Target, the mini-circle protein from Actinomycetes: MRGPGAELAARSVEPSTLSLLGLVRHLADVERRWFRQVLAGQDAPPRFSSAVNPDGDFDGATPEAAEEAWQVWRDEVAFADQFASEAPDLDVSGHDDWRGEVSLRWVLVHLVEEYARHNGHADLLRERIDGAIGV

Starting design, a 65-residue minibinder: SKEQVEEFLRALRTGSGSPAEIARMARELAMMLLALGLDEEDEDARALYAEFARRIKEEAERISQ

Predicted structure:
Amino acid sequence: MRGPGAELAARSVEPSTLSLLGLVRHLADVERRWFRQVLAGQDAPPRFSSAVNPDGDFDGATPEAAEEAWQVWRDEVAFADQFASEAPDLDVSGHDDWRGEVSLRWVLVHLVEEYARHNGHADLLRERIDGAIGV
Amino acid sequence: SKEQVEEFLRALRTGSGSPAEIARMARELAMMLLALGLDEEDEDARALYAEFARRIKEEAERISQ
């Protein structure tokens, strides 16, 4: 395994790629938590983070995991969109272990908040974000 | 745009439009805010981002009460 100096050098050489993949993995887990687990009531633990490794979304973002990260994100986004298309109103709710009862209304505004919150990685992610959103 | 944020927040509070339409508004706004936060060279864009992010955070807190 790498020593401390090699670990620092690896981080300084490739921080943008790992940060982009980590963000994709994180946002996939955000979508999965609020739509699949909380609102839909499925047994859907996070795909990339866990209680044992809360930063597993970012720490596990290796180049080898890129295909999976994008596919999982697309899958969770598709689930979220389908859930919203079937919801009768914004007051449908689910239970989250940390926040208690939450509504689709709250989840939608929180989703916007989560995507905006990661602006601190802006310079590291610009090239990939532009390509992913198609604008 | 400021209009995009205001329309989303109004639709969210009143429930006007289908949940699918409001979810699309949320996703489009989320992507816009991420993109605005990436534009460090444009002070006007950064100011808009900060104002919009603040408004969104306030609404999330209001709904959770």

The site is a mostly helical surface where the target's L108, V109, V112, Y115 and A116 form a hydrophobic strip, bordered by charged residues such as E31, D81, R105 and R126. The binder covers it with three helices, using F8 and L12 from helix 1, a long face of helix 2, and Y49 through I63 from helix 3. All structures and changes in binding described here are computational predictions, and none has been checked by experiment.

The first candidate, R13Y, is predicted to be harmful. In helix 1, the binder's arginine only grazes target R105, and the tyrosine does little more, brushing R105 and A132. The binder shifts, separating its L12 from target L108 and its I56 from target E113. The ring apparently gains too little to offset this, and the starting design remains the current lead.

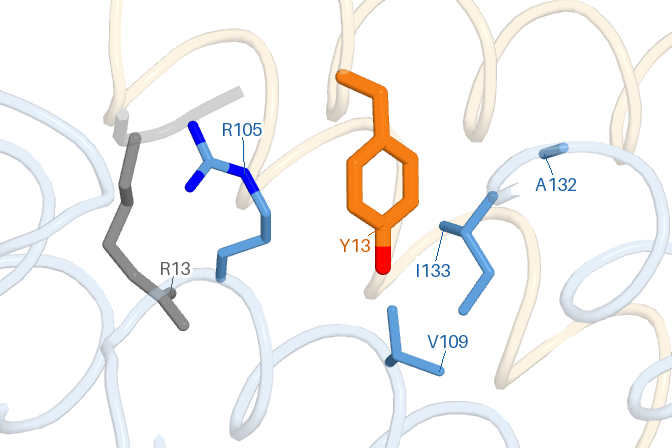
R13Y near target R105 and A132, with the old binder laid onto the new pose, the old side chain in gray, the new one in orange and target residues in blue. Dashes in these pictures mark polar contacts in a single prediction; a bond that most other predictions lack is treated as absent in the text.

G15L is predicted to be very harmful. The binder's loop glycine lies at the fringe of target L90, and leucine makes only glancing contact with L90 and R105, while binder L12 stops packing against R105. Glycine allows backbone angles that other residues resist, so the turn between helices 1 and 2 may depend on it.

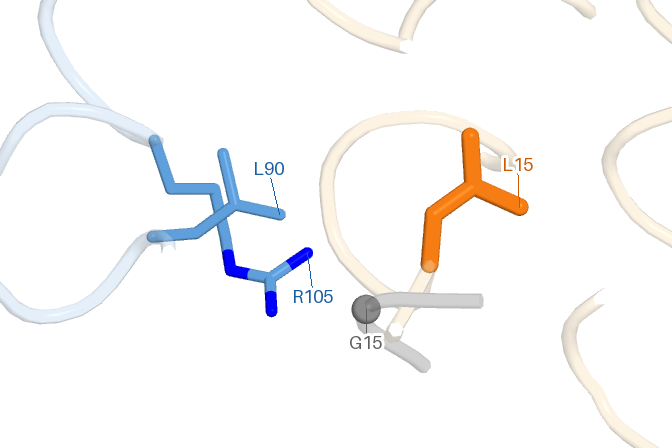
G15L beside target L90 and R105.

In helix 3, A60Y is predicted to be harmless, with no net gain. Alanine touches only target V109, whereas tyrosine also lies against W106, H110 and E113 and hydrogen-bonds to R99 and H110. Elsewhere, binder F8 leaves target V109, and binder L38 loses its hold on target A122 and R126. The gains and losses may cancel, and the mutation is not kept.

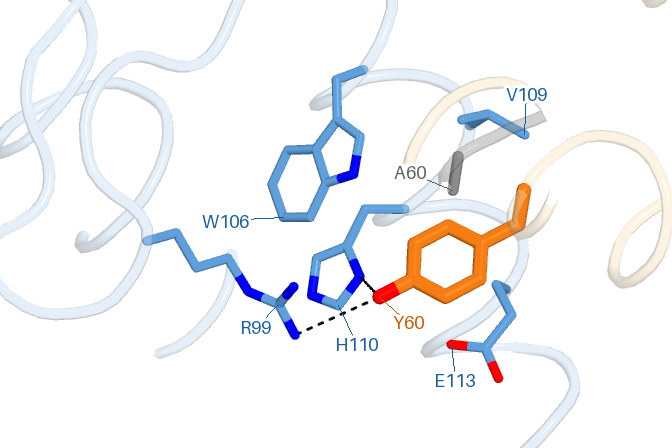
A60Y among target R99, W106, V109, H110 and E113.

The mutation A30G is predicted to be helpful. In helix 2, alanine rests on target Y115, while glycine only skims V112 and Y115. Although binder L12 loses target L108, the start of helix 2 gains packing: P19, A20 and I22 now meet target L90, A84 and L108, respectively. Glycine usually destabilizes a helix, but removing the methyl group here may let the helix settle closer to the target. This candidate becomes the current lead.

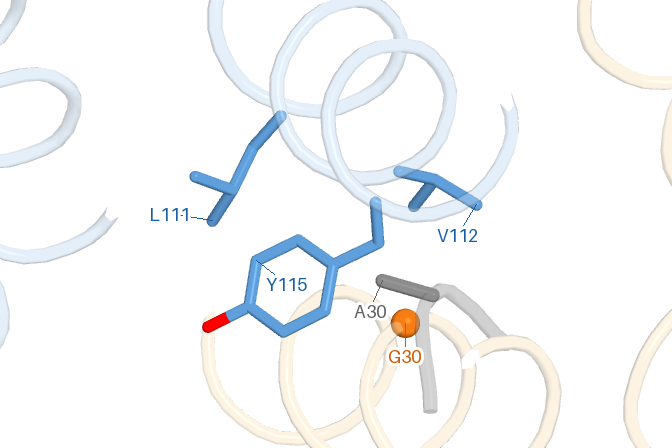
A30G facing target L111, V112 and Y115.

Made on that lead, E59D is predicted to be strongly harmful. The helix 3 glutamate packs against target V109, but the shorter aspartate loses that contact and, in a shifted pose, lies loosely near target R74 and V77. Binder F8 also loses V109. Since the charge is unchanged, the likely causes are the shorter reach and aspartate's poorer fit to a helix.

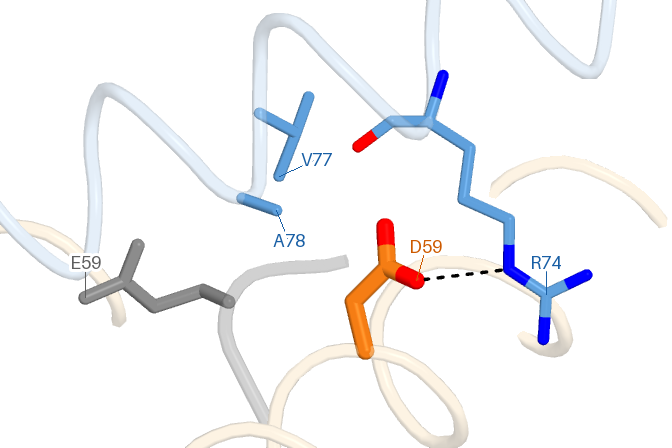
E59D near target R74, V77 and A78, with the old binder superimposed on the new pose.

The prediction for E41Q is that it is harmless. Neither side chain at this binder loop position makes lasting contact with the target, which probably explains why removing the charge matters so little. The current lead is unchanged.

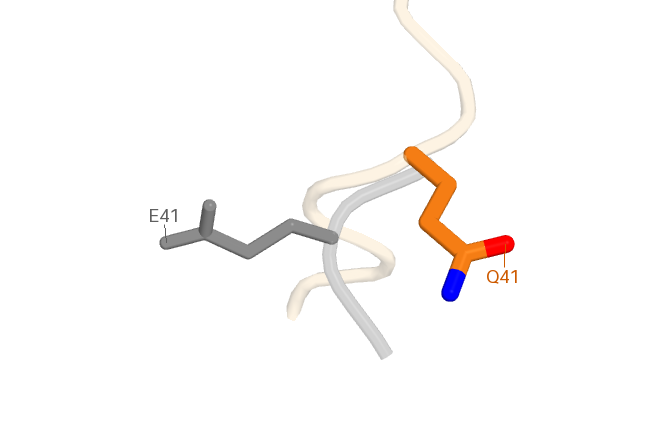
E41Q, with the old binder laid onto the new pose and no target residue near enough to draw.

D39E, in the same loop, is predicted to be harmless. The binder's aspartate brushes target R126, and glutamate gives up even that. Binder E40 gains a salt bridge to R126, while binder L38 loses its contacts with target A122 and R126. The trade appears even, and the mutation is not carried forward.

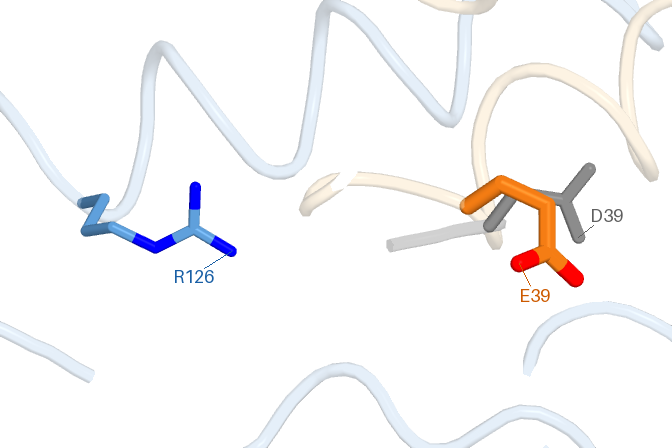
D39E near target R126.

For L33N, the predicted effect is very harmful. The helix 2 leucine sits on target A116, whereas asparagine makes only faint contact with V112 and N119. No other contact changes, which points to a local cause: a short polar amide is costly to bury and covers the hydrophobic strip poorly.

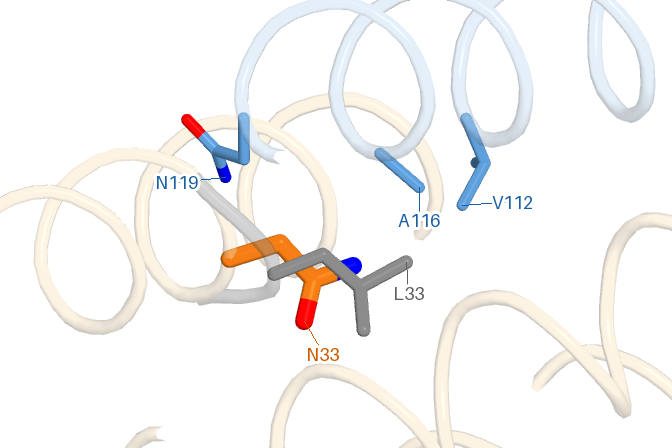
L33N with target V112, A116 and N119.

A26V is predicted to be severely harmful. The binder's alanine, in helix 2, contacts target L108, and valine extends this to L111 and V112. Some contacts appear farther along the interface, but binder A20, A23 and L29 lose target A84, L108 and V112, respectively. The branched side chain probably acts as a wedge where the two proteins are closest, improving its own packing at the expense of its neighbors.

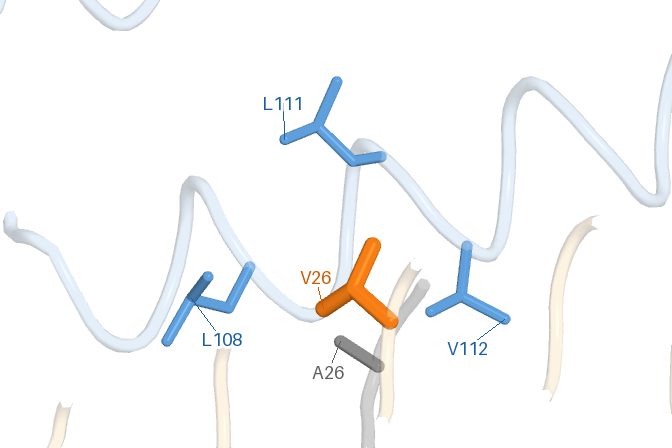
A26V against target L108, L111 and V112.

The candidate carrying L12K is predicted to suffer a very harmful change. In helix 1, leucine packs against target R105 and V109 and makes a backbone hydrogen bond to R105. Lysine retains only V109, and the binder shifts, pulling its P19 and A20 away from target L90 and A84. A positive charge is probably unwelcome on a nonpolar patch beside an arginine.

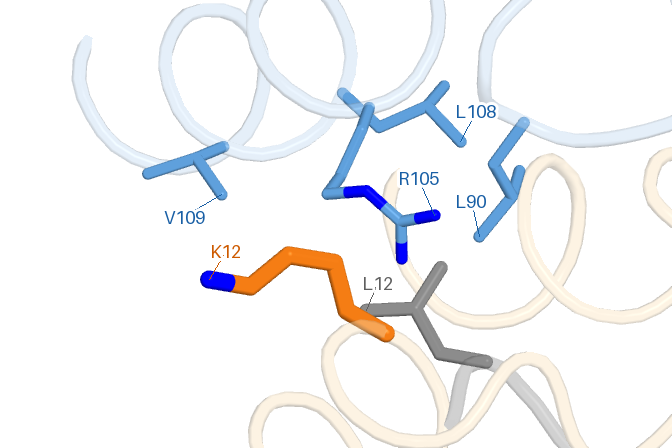
L12K near target L90, R105, L108 and V109.

M31Y is predicted to be harmful. In the current lead, this helix 2 methionine lies against target W73 and Y115, and tyrosine keeps the same partners. Binder P19 and A20, however, again lose target L90 and A84. A rigid ring may be harder to accommodate than flexible methionine without disturbing the start of the helix.

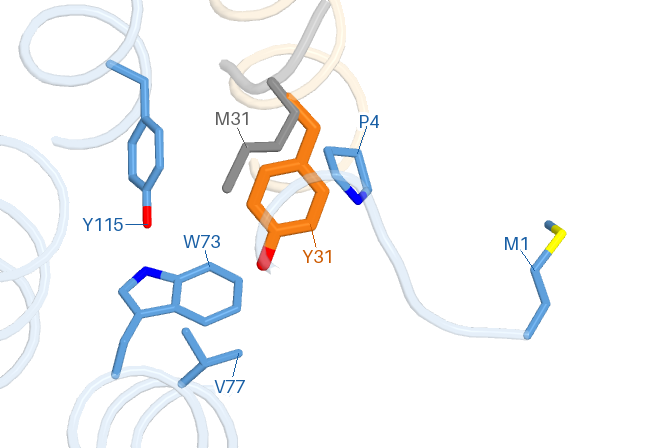
M31Y beside target W73, V77 and Y115.

At position 60, A60E is predicted to be helpful. Glutamate keeps alanine's contact with target V109, adds packing against W106 and hydrogen-bonds to H110. These gains apparently outweigh the nearby negative charge of target E113. Tyrosine also reached W106 and H110 without benefit, so the advantage may be that the slimmer glutamate does so while leaving binder F8 on target V109. The current lead is now A30G+A60E.

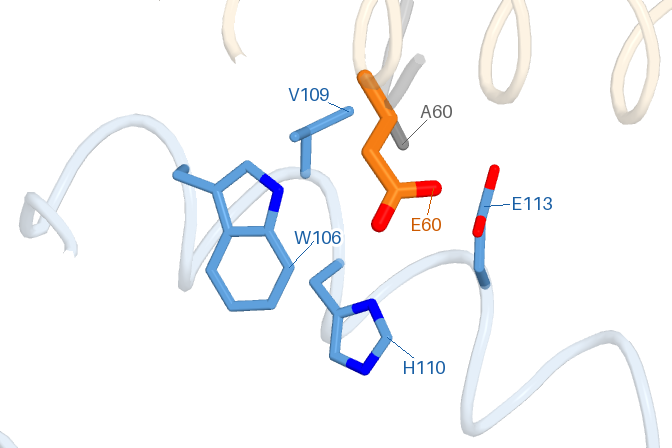
A60E with target W106, V109, H110 and E113.

L38E is predicted to be harmless but no improvement. At the end of binder helix 2, leucine by now only grazes target N119 and A122, and glutamate has no stable partner. Contacts elsewhere rearrange, with binder R27 gaining target L111 and binder A23 and A26 losing target L108. This edge of the interface seems to contribute little, and leucine stays.

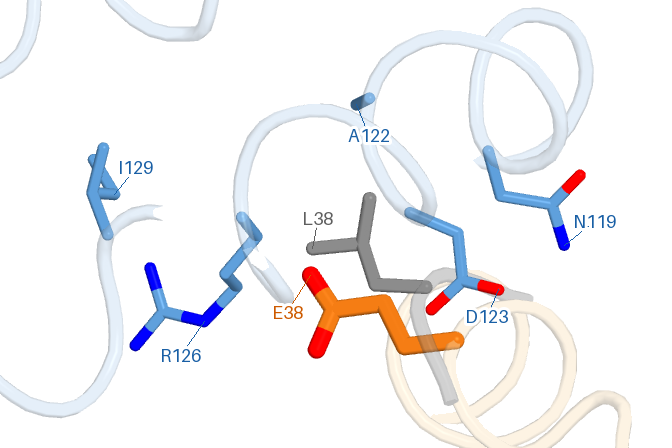
L38E near target N119, A122, D123 and R126.

Together, L12Y+Y49F+I63L are predicted to be highly harmful. Binder Y12 preserves leucine's contacts with target R105 and V109. In helix 3, F49 still packs against target A116 and N119 but lacks the hydroxyl that bonded to the A116 backbone, and L63 keeps target W106 and V109 but loses R105. Binder I22, E59 and E60 also lose packing. The missing hydrogen bond, the bulk at 12 and the altered shape at 63 are all plausible causes, and this candidate cannot separate them.

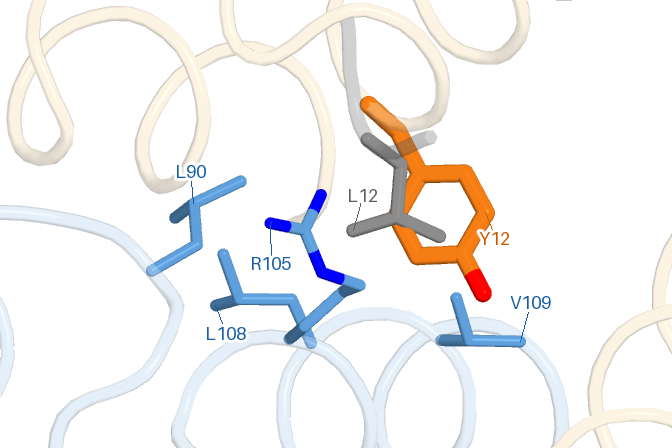
L12Y beside target L90, R105, L108 and V109.

E28D is predicted to be harmless. This helix 2 position has no persistent contact with the target before or after, and the current lead stands. The contrast with E59D suggests that shortening a glutamate matters mainly when its side chain lies against the target.

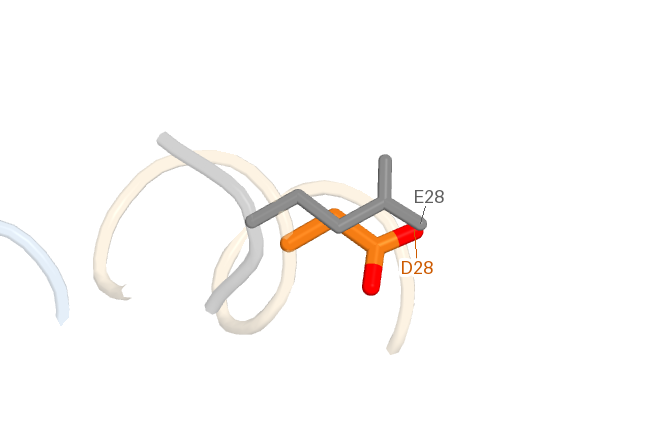
E28D, with no target residue close enough to show.

The combination Q4R+L12I+A23Y is predicted to be helpful. In helix 1, position 4 stays clear of the target, while I12 keeps leucine's contacts and adds target L108. In helix 2, A23 touched only target L108, but Y23 also packs against E31, F35, V77, A80, D81 and L111 and hydrogen-bonds to E31. Binder R27 gives up its salt bridges to target E31 and D81, and binder R24 pairs with D81 instead. Tyrosine suits a partly nonpolar pocket with an acidic partner for its hydroxyl, although no candidate isolates its contribution. All three mutations enter the current lead.

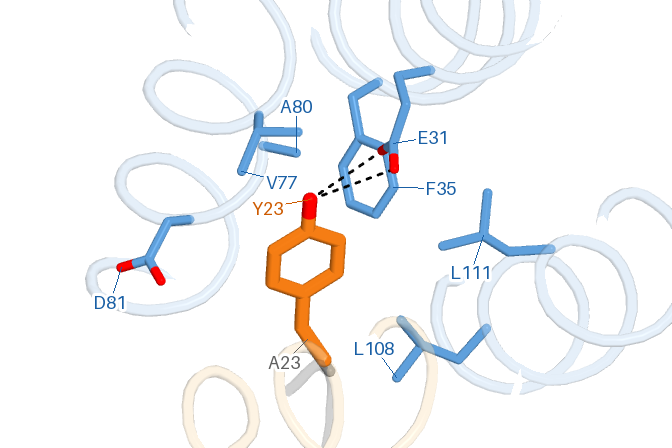
A23Y among target E31, F35, V77, A80, D81, L108 and L111.

A26F+L38F+I56L is predicted to be very harmful. Binder A26 now only skims target L108 and V112, whereas phenylalanine presses against both and L111. Binder F38 replaces leucine's loose contacts with packing on target N119 and G120, and binder L56 keeps isoleucine's partners, V112 and E113. Meanwhile, binder P19 loses target L90, and binder A20 loses target A84 and S85. The resemblance to A26V suggests crowding at position 26, but the other mutations may share responsibility.

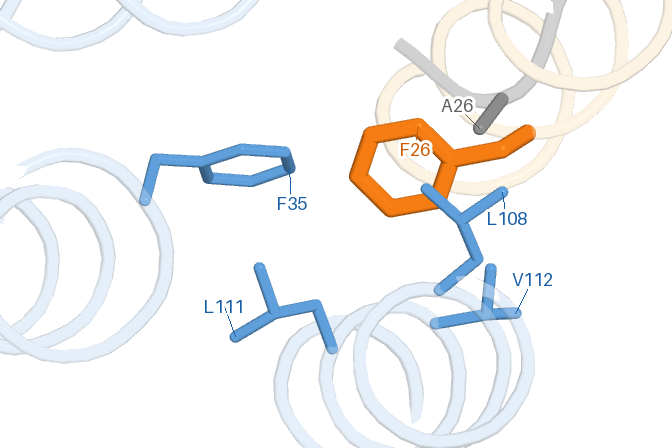
A26F with target F35, L108, L111 and V112.

The best design is therefore Q4R+L12I+A23Y+A30G+A60E, which is predicted to bind far better than the starting design and has a confidently modelled interface.

Its sequence is: SKERVEEFLRAIRTGSGSPAEIYRMARELGMMLLALGLDEEDEDARALYAEFARRIKEEEERISQ

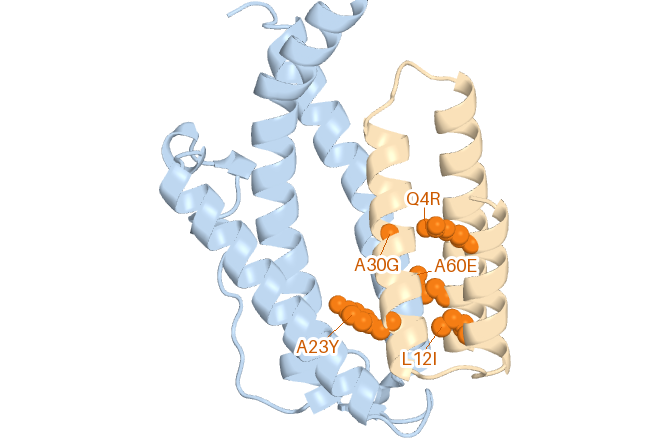
The final complex, with the target in pale blue, the binder in pale orange and the side chains that differ from the start as orange spheres.

Against this target, the predictions favor nonpolar cover for the strip from L108 to A116, supplied by binder F8, leucine or isoleucine at 12, I22, L29, L33 and I56. They favor small residues where helix 2 passes closest, alanine at 26 and glycine at 30, with methionine preferred to tyrosine at 31. There is room for bulk at binder position 23, where the best design's tyrosine reaches target E31 and F35. On helix 3, glutamate is favored at 59, against target V109, and at 60, beside target W106 and H110. Binder Y49 and I63 are worth retaining, though they were changed only in combination, while positions 28, 38, 39 and 41 tolerate the single mutations tried.

The predictions argue against lysine at binder position 12, asparagine at 33, larger residues at 26, aspartate at 59, tyrosine at 13 and leucine in place of the loop glycine at 15. They also suggest avoiding added bulk that loosens the start of helix 2 from target A84 and L90, however well the new side chain itself packs.